The target is a DUF5615 family PIN-like protein from Chloroflexota.

Target sequence: MSAPRFLFDVHLHKEAARQLRLKGIDVLHVGDIDLQDAPDSQIMAYAIQDGRAMVTCDEGYARFHYTFAEQDITHYGIVYFRMEDQCQSISIIVREIETIAKAAADAADLQDQLWRVSL

Starting minibinder: MSEAEFMKRIIENYPDPRARNFLSAMRYGADTGIPFERLRRAARKMVRRNFPDDPELAERLLREFEEHLR

Predicted complex (target, then binder):
């Protein structure tokens, strides 16, 4: 069984990704792969190709979930931070992603899911 | 029903965080204008992935989803 892996959108802090990696969670940031300026569709395609849950605060990414279901395209999760100030908080992101990673028994629990973080 | 009231209801009635998230995601999709047919397709895919061994919960979740979109 493989643990969930994540790709962070440009608006999430690189420091949150770094802290999660220190906790043993496989997290990439779009800046790590030079996709920080790429269209959302290209970034989402990378996430799917690399088997990663997309982590974002952008509604556009959340809406991909429904488009993929309609097109019968498998994705490996979309984690959506609804509030912009949460997206800017390193401590909130680290805590919530760690919680999701521990709650998911493996990556399959996030597959084809839209996970809305704390209301 | 407001989003706050909806979230309170699902927390009170569904201890499984994956079930809570399913209903939250469906409410979000409905609130943001995703057509019902598209929501239903996503709902079926989501419960099949997360609840393959619990068909009673999966059916309960799908029923809850459809009742809230009436």
């Amino acid at each position: 069984m493989s643990a969930p892996r994540f790709l962070f959108d440009v608006h999430l802090h690189k420091e949150a990704a770094r802290q999660l990696r220190l906790k043993g969670i496989d997290v990439l940031h779009v800046g790590d792969i030079d996709l920080q300026d790429a269209p959302d569709s290209q970034i989402m395609a990378y996430a799917i190709q690399d088997g990663r849950a997309m982590v974002t605060c952008d509604e556009g990414y959340a809406r991909f979930h429904y488009t993929f279901a309609e097109q019968d395209i498998t994705h490996y999760g979309i984690v959506y931070f609804r509030m912009e100030d949460q997206c800017q908080s390193i401590s909130i992101i680290v805590r919530e992603i760690e919680t999701i990673a521990k709650a998911a028994a493996d990556a399959a629990d996030l597959q084809d899911q839209l996970w809305r973080v704390s209301l | 029903m407001s989003e706050a009231e909806f979230m309170k209801r699902i927390i009170e009635n569904y201890p499984d965080p994956r079930a809570r998230n399913f209903l939250s995601a469906m409410r979000y999709g409905a609130d943001t204008g995703i057509p019902f047919e598209r929501l239903r397709r996503a709902a079926r895919k989501m419960v099949r992935r997360n609840f393959p061994d619990d068909p009673e919960l999966a059916e309960r979740l799908l029923r809850e989803f459809e009742e809230h979109l009436r």

All structures and binding effects described here are predictions, obtained by evaluating computer-modelled interfaces rather than by measurement.

## Step 1: Met46Phe

Met46Phe is predicted to diminish binding sharply. Met46, in the binder's third helix, rests against target His65 and Gln113. With phenylalanine no reliable complex emerges, perhaps because a rigid ring cannot adapt to this site as methionine does.

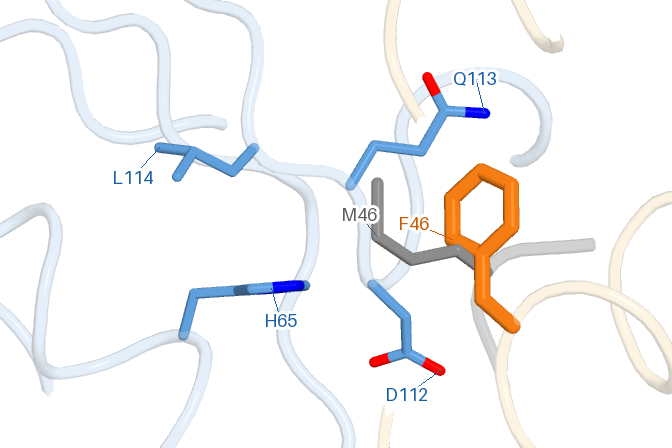
Met46Phe near target His65 and Gln113, with the old side chain gray, the new one orange and target residues blue. These views use one predicted model apiece and draw its polar contacts as dashes; the discussion ignores those that don't recur across predictions.

## Step 2: Arg41Pro + Arg49His

Arg41Pro + Arg49His is predicted to be neutral. In the third helix, proline gains packing against target Ala69, while histidine gives up arginine's packing on target Gln111 and Asp112. These effects may offset each other, and the starting sequence remains the working design.

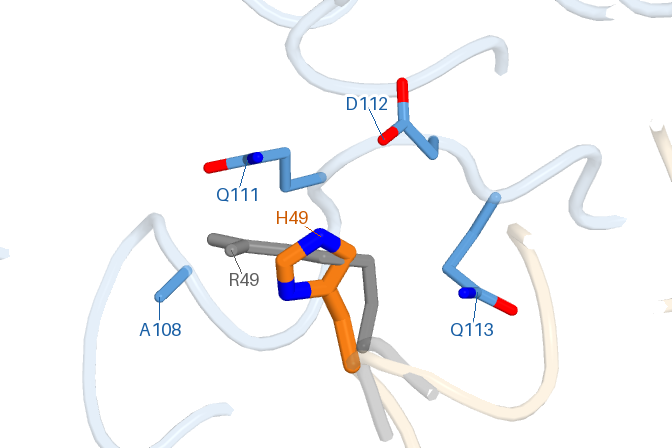
Arg49His near target Gln111 and Asp112.

## Step 3: Gly29Ala + Arg41Tyr

Gly29Ala + Arg41Tyr scores far below the working design and yields no dependable binding geometry. Gly29, in the binder's second helix, grazes target Tyr66, so even a methyl group might crowd it. The bulky tyrosine at 41 could equally be responsible.

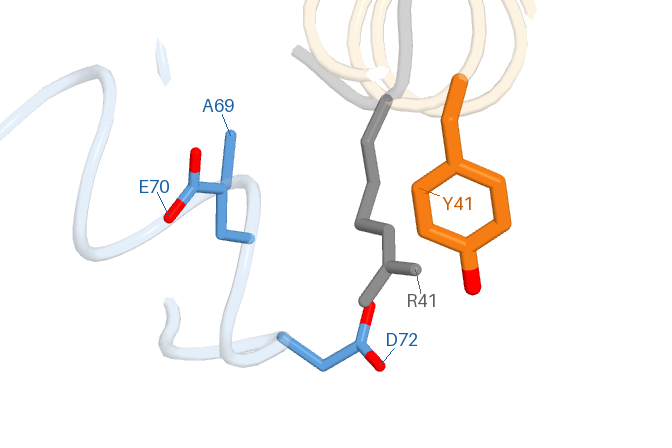
Arg41Tyr near target Ala69 and Glu70.

## Step 4: Arg41Trp

Arg41Trp is predicted to be deleterious. Arginine brushes target Ala69 and Glu70, whereas tryptophan only skims Ala69. The large ring apparently finds little surface to bury, though such sparse contacts do not fully explain the loss.

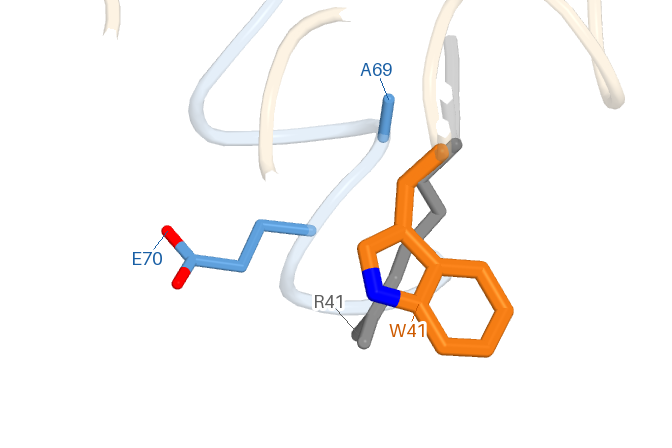
Arg41Trp near target Ala69 and Glu70.

## Step 5: Lys45Arg

Although it conserves charge, Lys45Arg is predicted to diminish binding severely. From the third helix, lysine forms salt bridges with target Asp72 and Asp112 and a hydrogen bond to the backbone of target Ile73. Arginine gives no credible complex, suggesting that this acidic site suits a compact ammonium group better than a broad guanidinium.

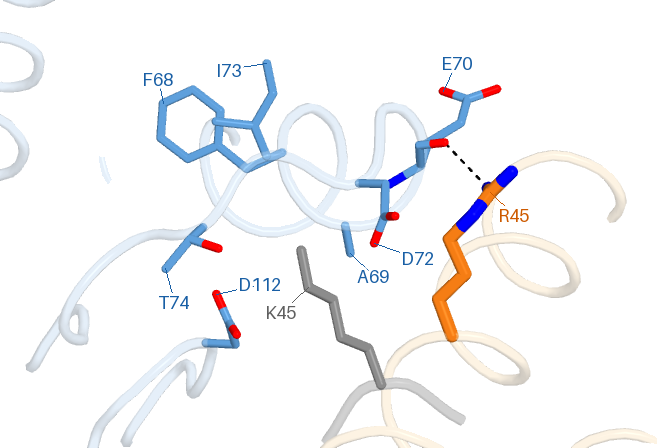
Lys45Arg near target Asp72, Ile73 and Asp112.

## Step 6: Thr32Ile

Thr32Ile is predicted to boost binding and enters the working design. This second-helix position keeps its backbone hydrogen bond with target Arg63 and now also packs against that residue. Arginine's long hydrocarbon stem is a plausible partner for isoleucine, and the gain seems to outweigh lost packing between binder Tyr28 and target Tyr66.

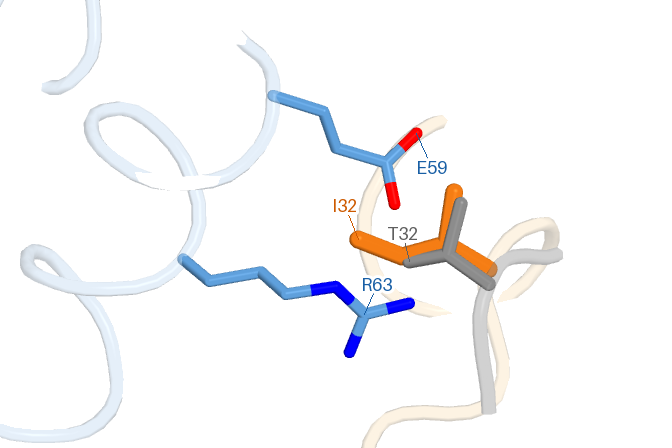
Thr32Ile near target Glu59 and Arg63.

## Step 7: Arg49Lys

Arg49Lys scores below the working design. Lysine keeps the salt bridge with target Asp112 and adds one with Asp72, but no longer packs on Gln111. Elsewhere, binder Asn21 loses a hydrogen bond to the backbone of target Arg116, and binder Tyr28 leaves target Ala62 while forming a hydrogen bond with Tyr80. These mixed changes offer no single explanation.

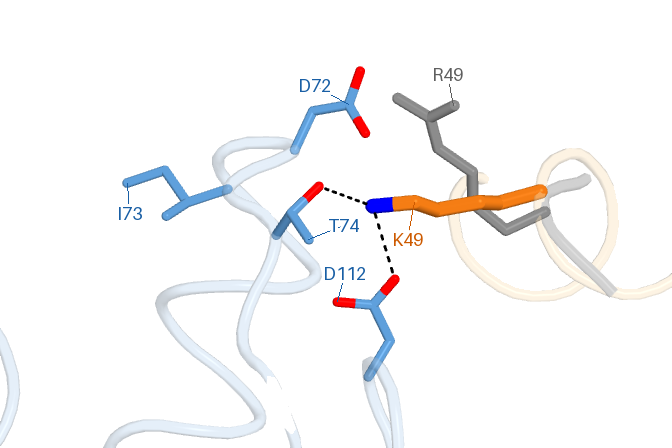
Arg49Lys near target Asp72 and Asp112, with the old binder superimposed on the new pose.

## Step 8: Tyr28Phe + Arg49Lys

Tyr28Phe + Arg49Lys is predicted to be beneficial, and both substitutions are carried forward. Lys49 pairs with target Asp112, while Phe28, in the second helix, preserves tyrosine's packing against target Ala62, Tyr80, Leu114 and Arg116. Since Arg49Lys alone is unfavorable, the gain points to Tyr28Phe, at least alongside Lys49. This largely nonpolar pocket may accommodate the ring better without its hydroxyl.

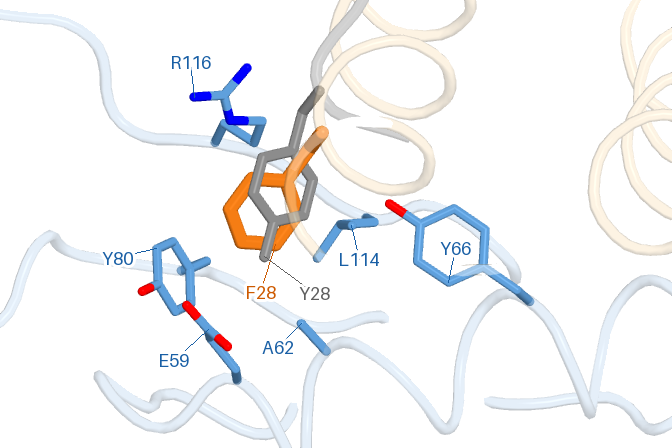
Tyr28Phe among target Ala62, Tyr80, Leu114 and Arg116.

## Step 9: Met7Arg + Asn50Leu

Met7Arg + Asn50Leu is predicted to diminish binding. Neither residue at 7, in the first helix, makes lasting contact with the target. Leucine at 50, in the third helix, cannot reproduce asparagine's hydrogen bond to target Gln113, and neighboring Lys49 stops packing on target Asp112. These losses are plausible causes, though an indirect effect of Met7Arg remains possible.

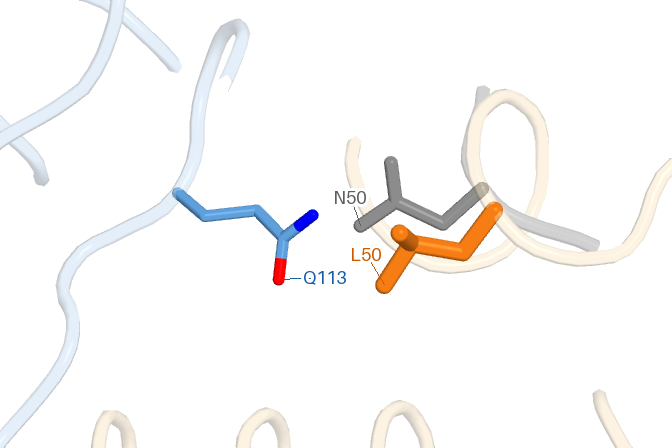
Asn50Leu near target Gln113.

## Step 10: Asn21Thr + Phe28Tyr + Lys45Glu

Asn21Thr + Phe28Tyr + Lys45Glu scores far below the working design, with no trustworthy model of the complex. The set removes the second-helix asparagine that hydrogen-bonds to target Gln113 and the Leu114 backbone, restores the hydroxyl at 28, and reverses the charge facing target Asp72. Repulsion is a likely contributor, but the effects cannot be separated.

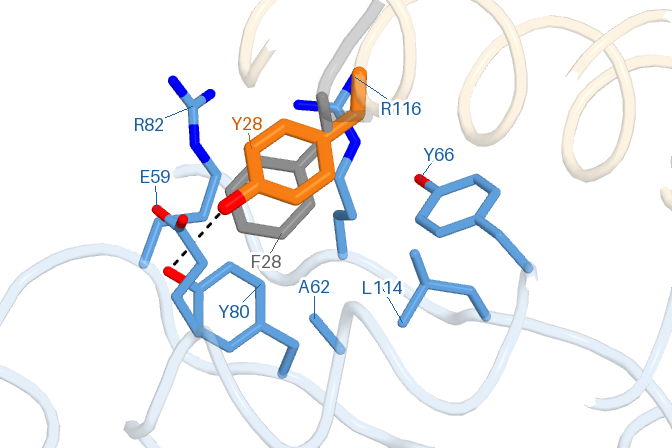
Phe28Tyr among target Ala62, Tyr80, Leu114 and Arg116.

## Step 11: Asn21Arg + Arg38Glu

The predicted effect of Asn21Arg + Arg38Glu is neutral. Arg21 retains packing on target Trp115 but loses asparagine's hydrogen bonds. In the third helix, Glu38 forfeits a hydrogen bond to target Thr67 and turns a salt bridge with Glu70 into a like-charge encounter. New packing may compensate: binder Ile34 meets target Arg63, and binder Ala42 and Met46 meet target Tyr66.

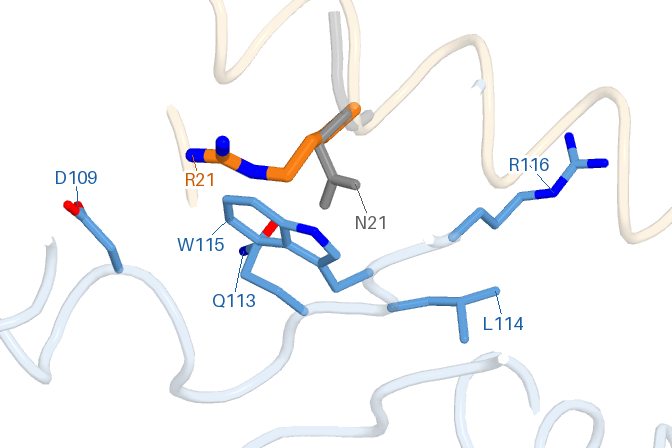
Asn21Arg near target Gln113, Leu114 and Trp115.

## Step 12: Ala19Val + Ser24Met + Met46Phe

Ala19Val + Ser24Met + Met46Phe is predicted to be strongly deleterious. In the second helix, position 19 stays clear of the target, while Met24 loses serine's hydrogen bonds with target Arg116. Phe46 trades methionine's packing on target His65 and Ala69 for Gln113, which loses its hydrogen bond with binder Asn50. The result echoes step 1, although Ser24Met may contribute too.

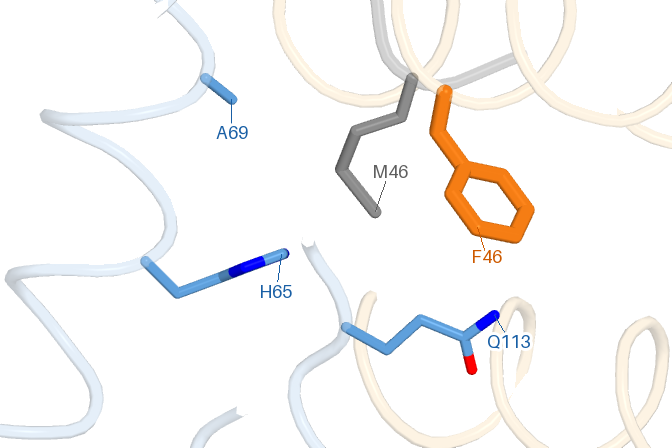
Met46Phe near target His65, Ala69 and Gln113.

## Step 13: Pro17Arg + Leu39Ile + Ala42Lys

Pro17Arg + Leu39Ile + Ala42Lys is predicted to diminish binding greatly. Arg17, in the second helix, gains packing on target Trp115. In the third, Ile39 keeps leucine's contact with target Tyr66, and Lys42 presses against target His65, Tyr66 and Ala69. Binder Met26 and Gly29 both lose contacts with Tyr66, hinting that the long lysine disturbs the fit around this ring, though its effect is not isolated.

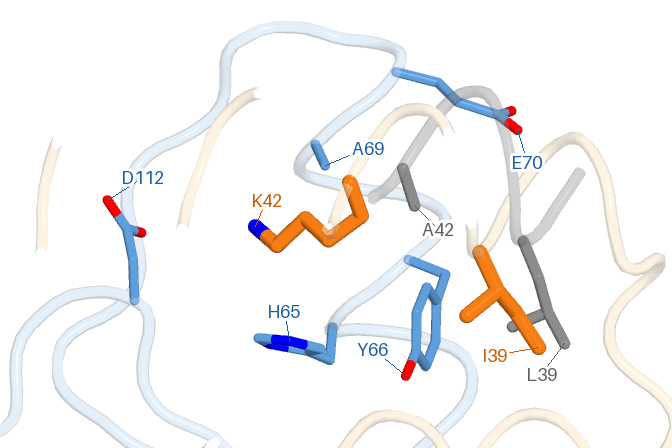
Ala42Lys and Leu39Ile near target His65, Tyr66 and Ala69.

## Step 14: Asn21Gln + Phe28Tyr

Asn21Gln + Phe28Tyr scores below the working design. The longer Gln21 hydrogen-bonds to the backbone of target Arg116 in place of asparagine's partners, Gln113 and Leu114. Tyr28 gains a hydrogen bond with target Tyr80 but loses packing on Ala62 and Leu114. This fits the preference for phenylalanine inferred in step 8, although glutamine may share the cost.

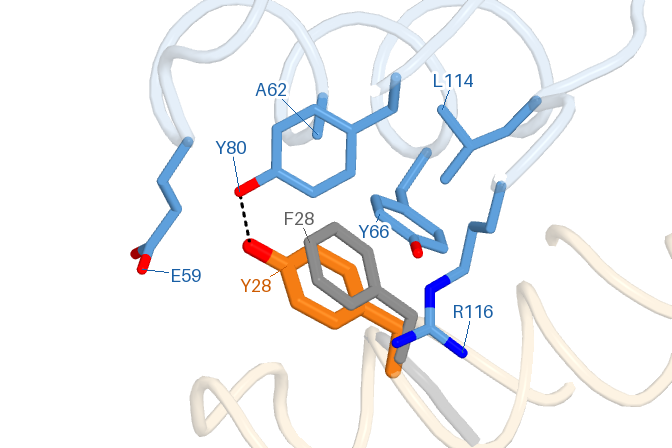
Phe28Tyr near target Ala62, Tyr80 and Leu114.

## Step 15: Arg38Glu

Alone, Arg38Glu is predicted to leave binding essentially unchanged. The bonds to target Thr67 and Glu70 again disappear, while binder Ile34 and Ala42 gain packing on target Arg63 and Tyr66, respectively. The salt bridge thus seems dispensable, and comparison with step 11 suggests that Asn21Arg also has little net effect. The working design keeps Arg38.

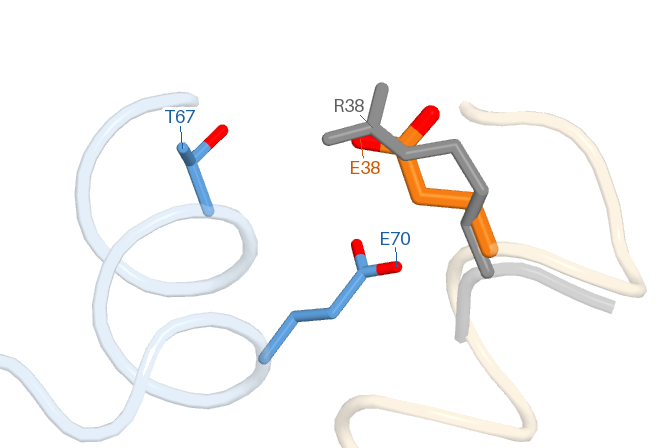
Arg38Glu near target Thr67 and Glu70.

## Step 16: Ser24Asp + Met46Leu + Phe65Ile

Ser24Asp + Met46Leu + Phe65Ile is predicted to boost binding, and all three are retained. Asp24 replaces serine's hydrogen bonds with a salt bridge to target Arg116. Leu46 preserves packing on target His65 and Ala69, and nearby binder Ala42 settles against target Tyr66. Binder position 65, in the fourth helix, makes no persistent target contact with either side chain. Charge pairing and aliphatic fit are both plausible benefits, but neither can be credited separately.

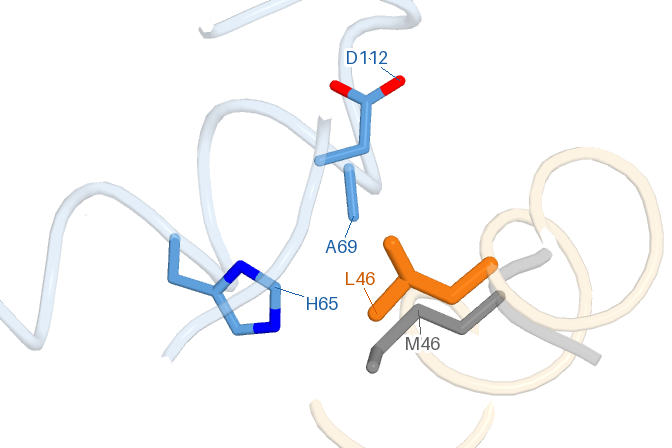
Met46Leu near target His65 and Ala69.

## What the target asks of a binder

The best design carries Ser24Asp + Tyr28Phe + Thr32Ile + Met46Leu + Arg49Lys + Phe65Ile. It scores far above the starting sequence, and its interface is modelled with confidence.

Final sequence: MSEAEFMKRIIENYPDPRARNFLDAMRFGADIGIPFERLRRAARKLVRKNFPDDPELAERLLREIEEHLR

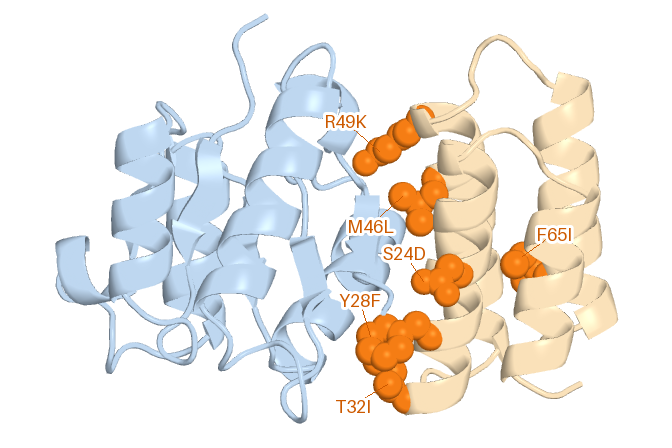
The final complex, with the target pale blue, the binder pale orange and side chains that differ from the start as orange spheres.

The predictions favor a nonpolar center built on the binder's second and third helices. Phenylalanine at 28 fills the pocket formed by target Ala62, Tyr80, Leu114 and Arg116, isoleucine at 32 lies against target Glu59 and Arg63, and leucine or methionine at 46 covers target His65 and Ala69. Target Tyr66 is surrounded by binder Ala25, Met26, Gly29, Ile34, Leu39 and Ala42. Keeping 29 and 42 small appears prudent, though each is enlarged only in combination with other substitutions.

Around this center, the favored design pairs Asp24 with target Arg116, Lys45 with target Asp72, and Lys49 with target Asp112, although Lys49 is retained only alongside Phe28. Binder positions 21 and 38 tolerate some change. The predictions argue against phenylalanine at 46, tryptophan at 41 and arginine at 45, and more tentatively against a hydroxyl at 28, an acid at 45, or nonpolar replacements at 24 and 50.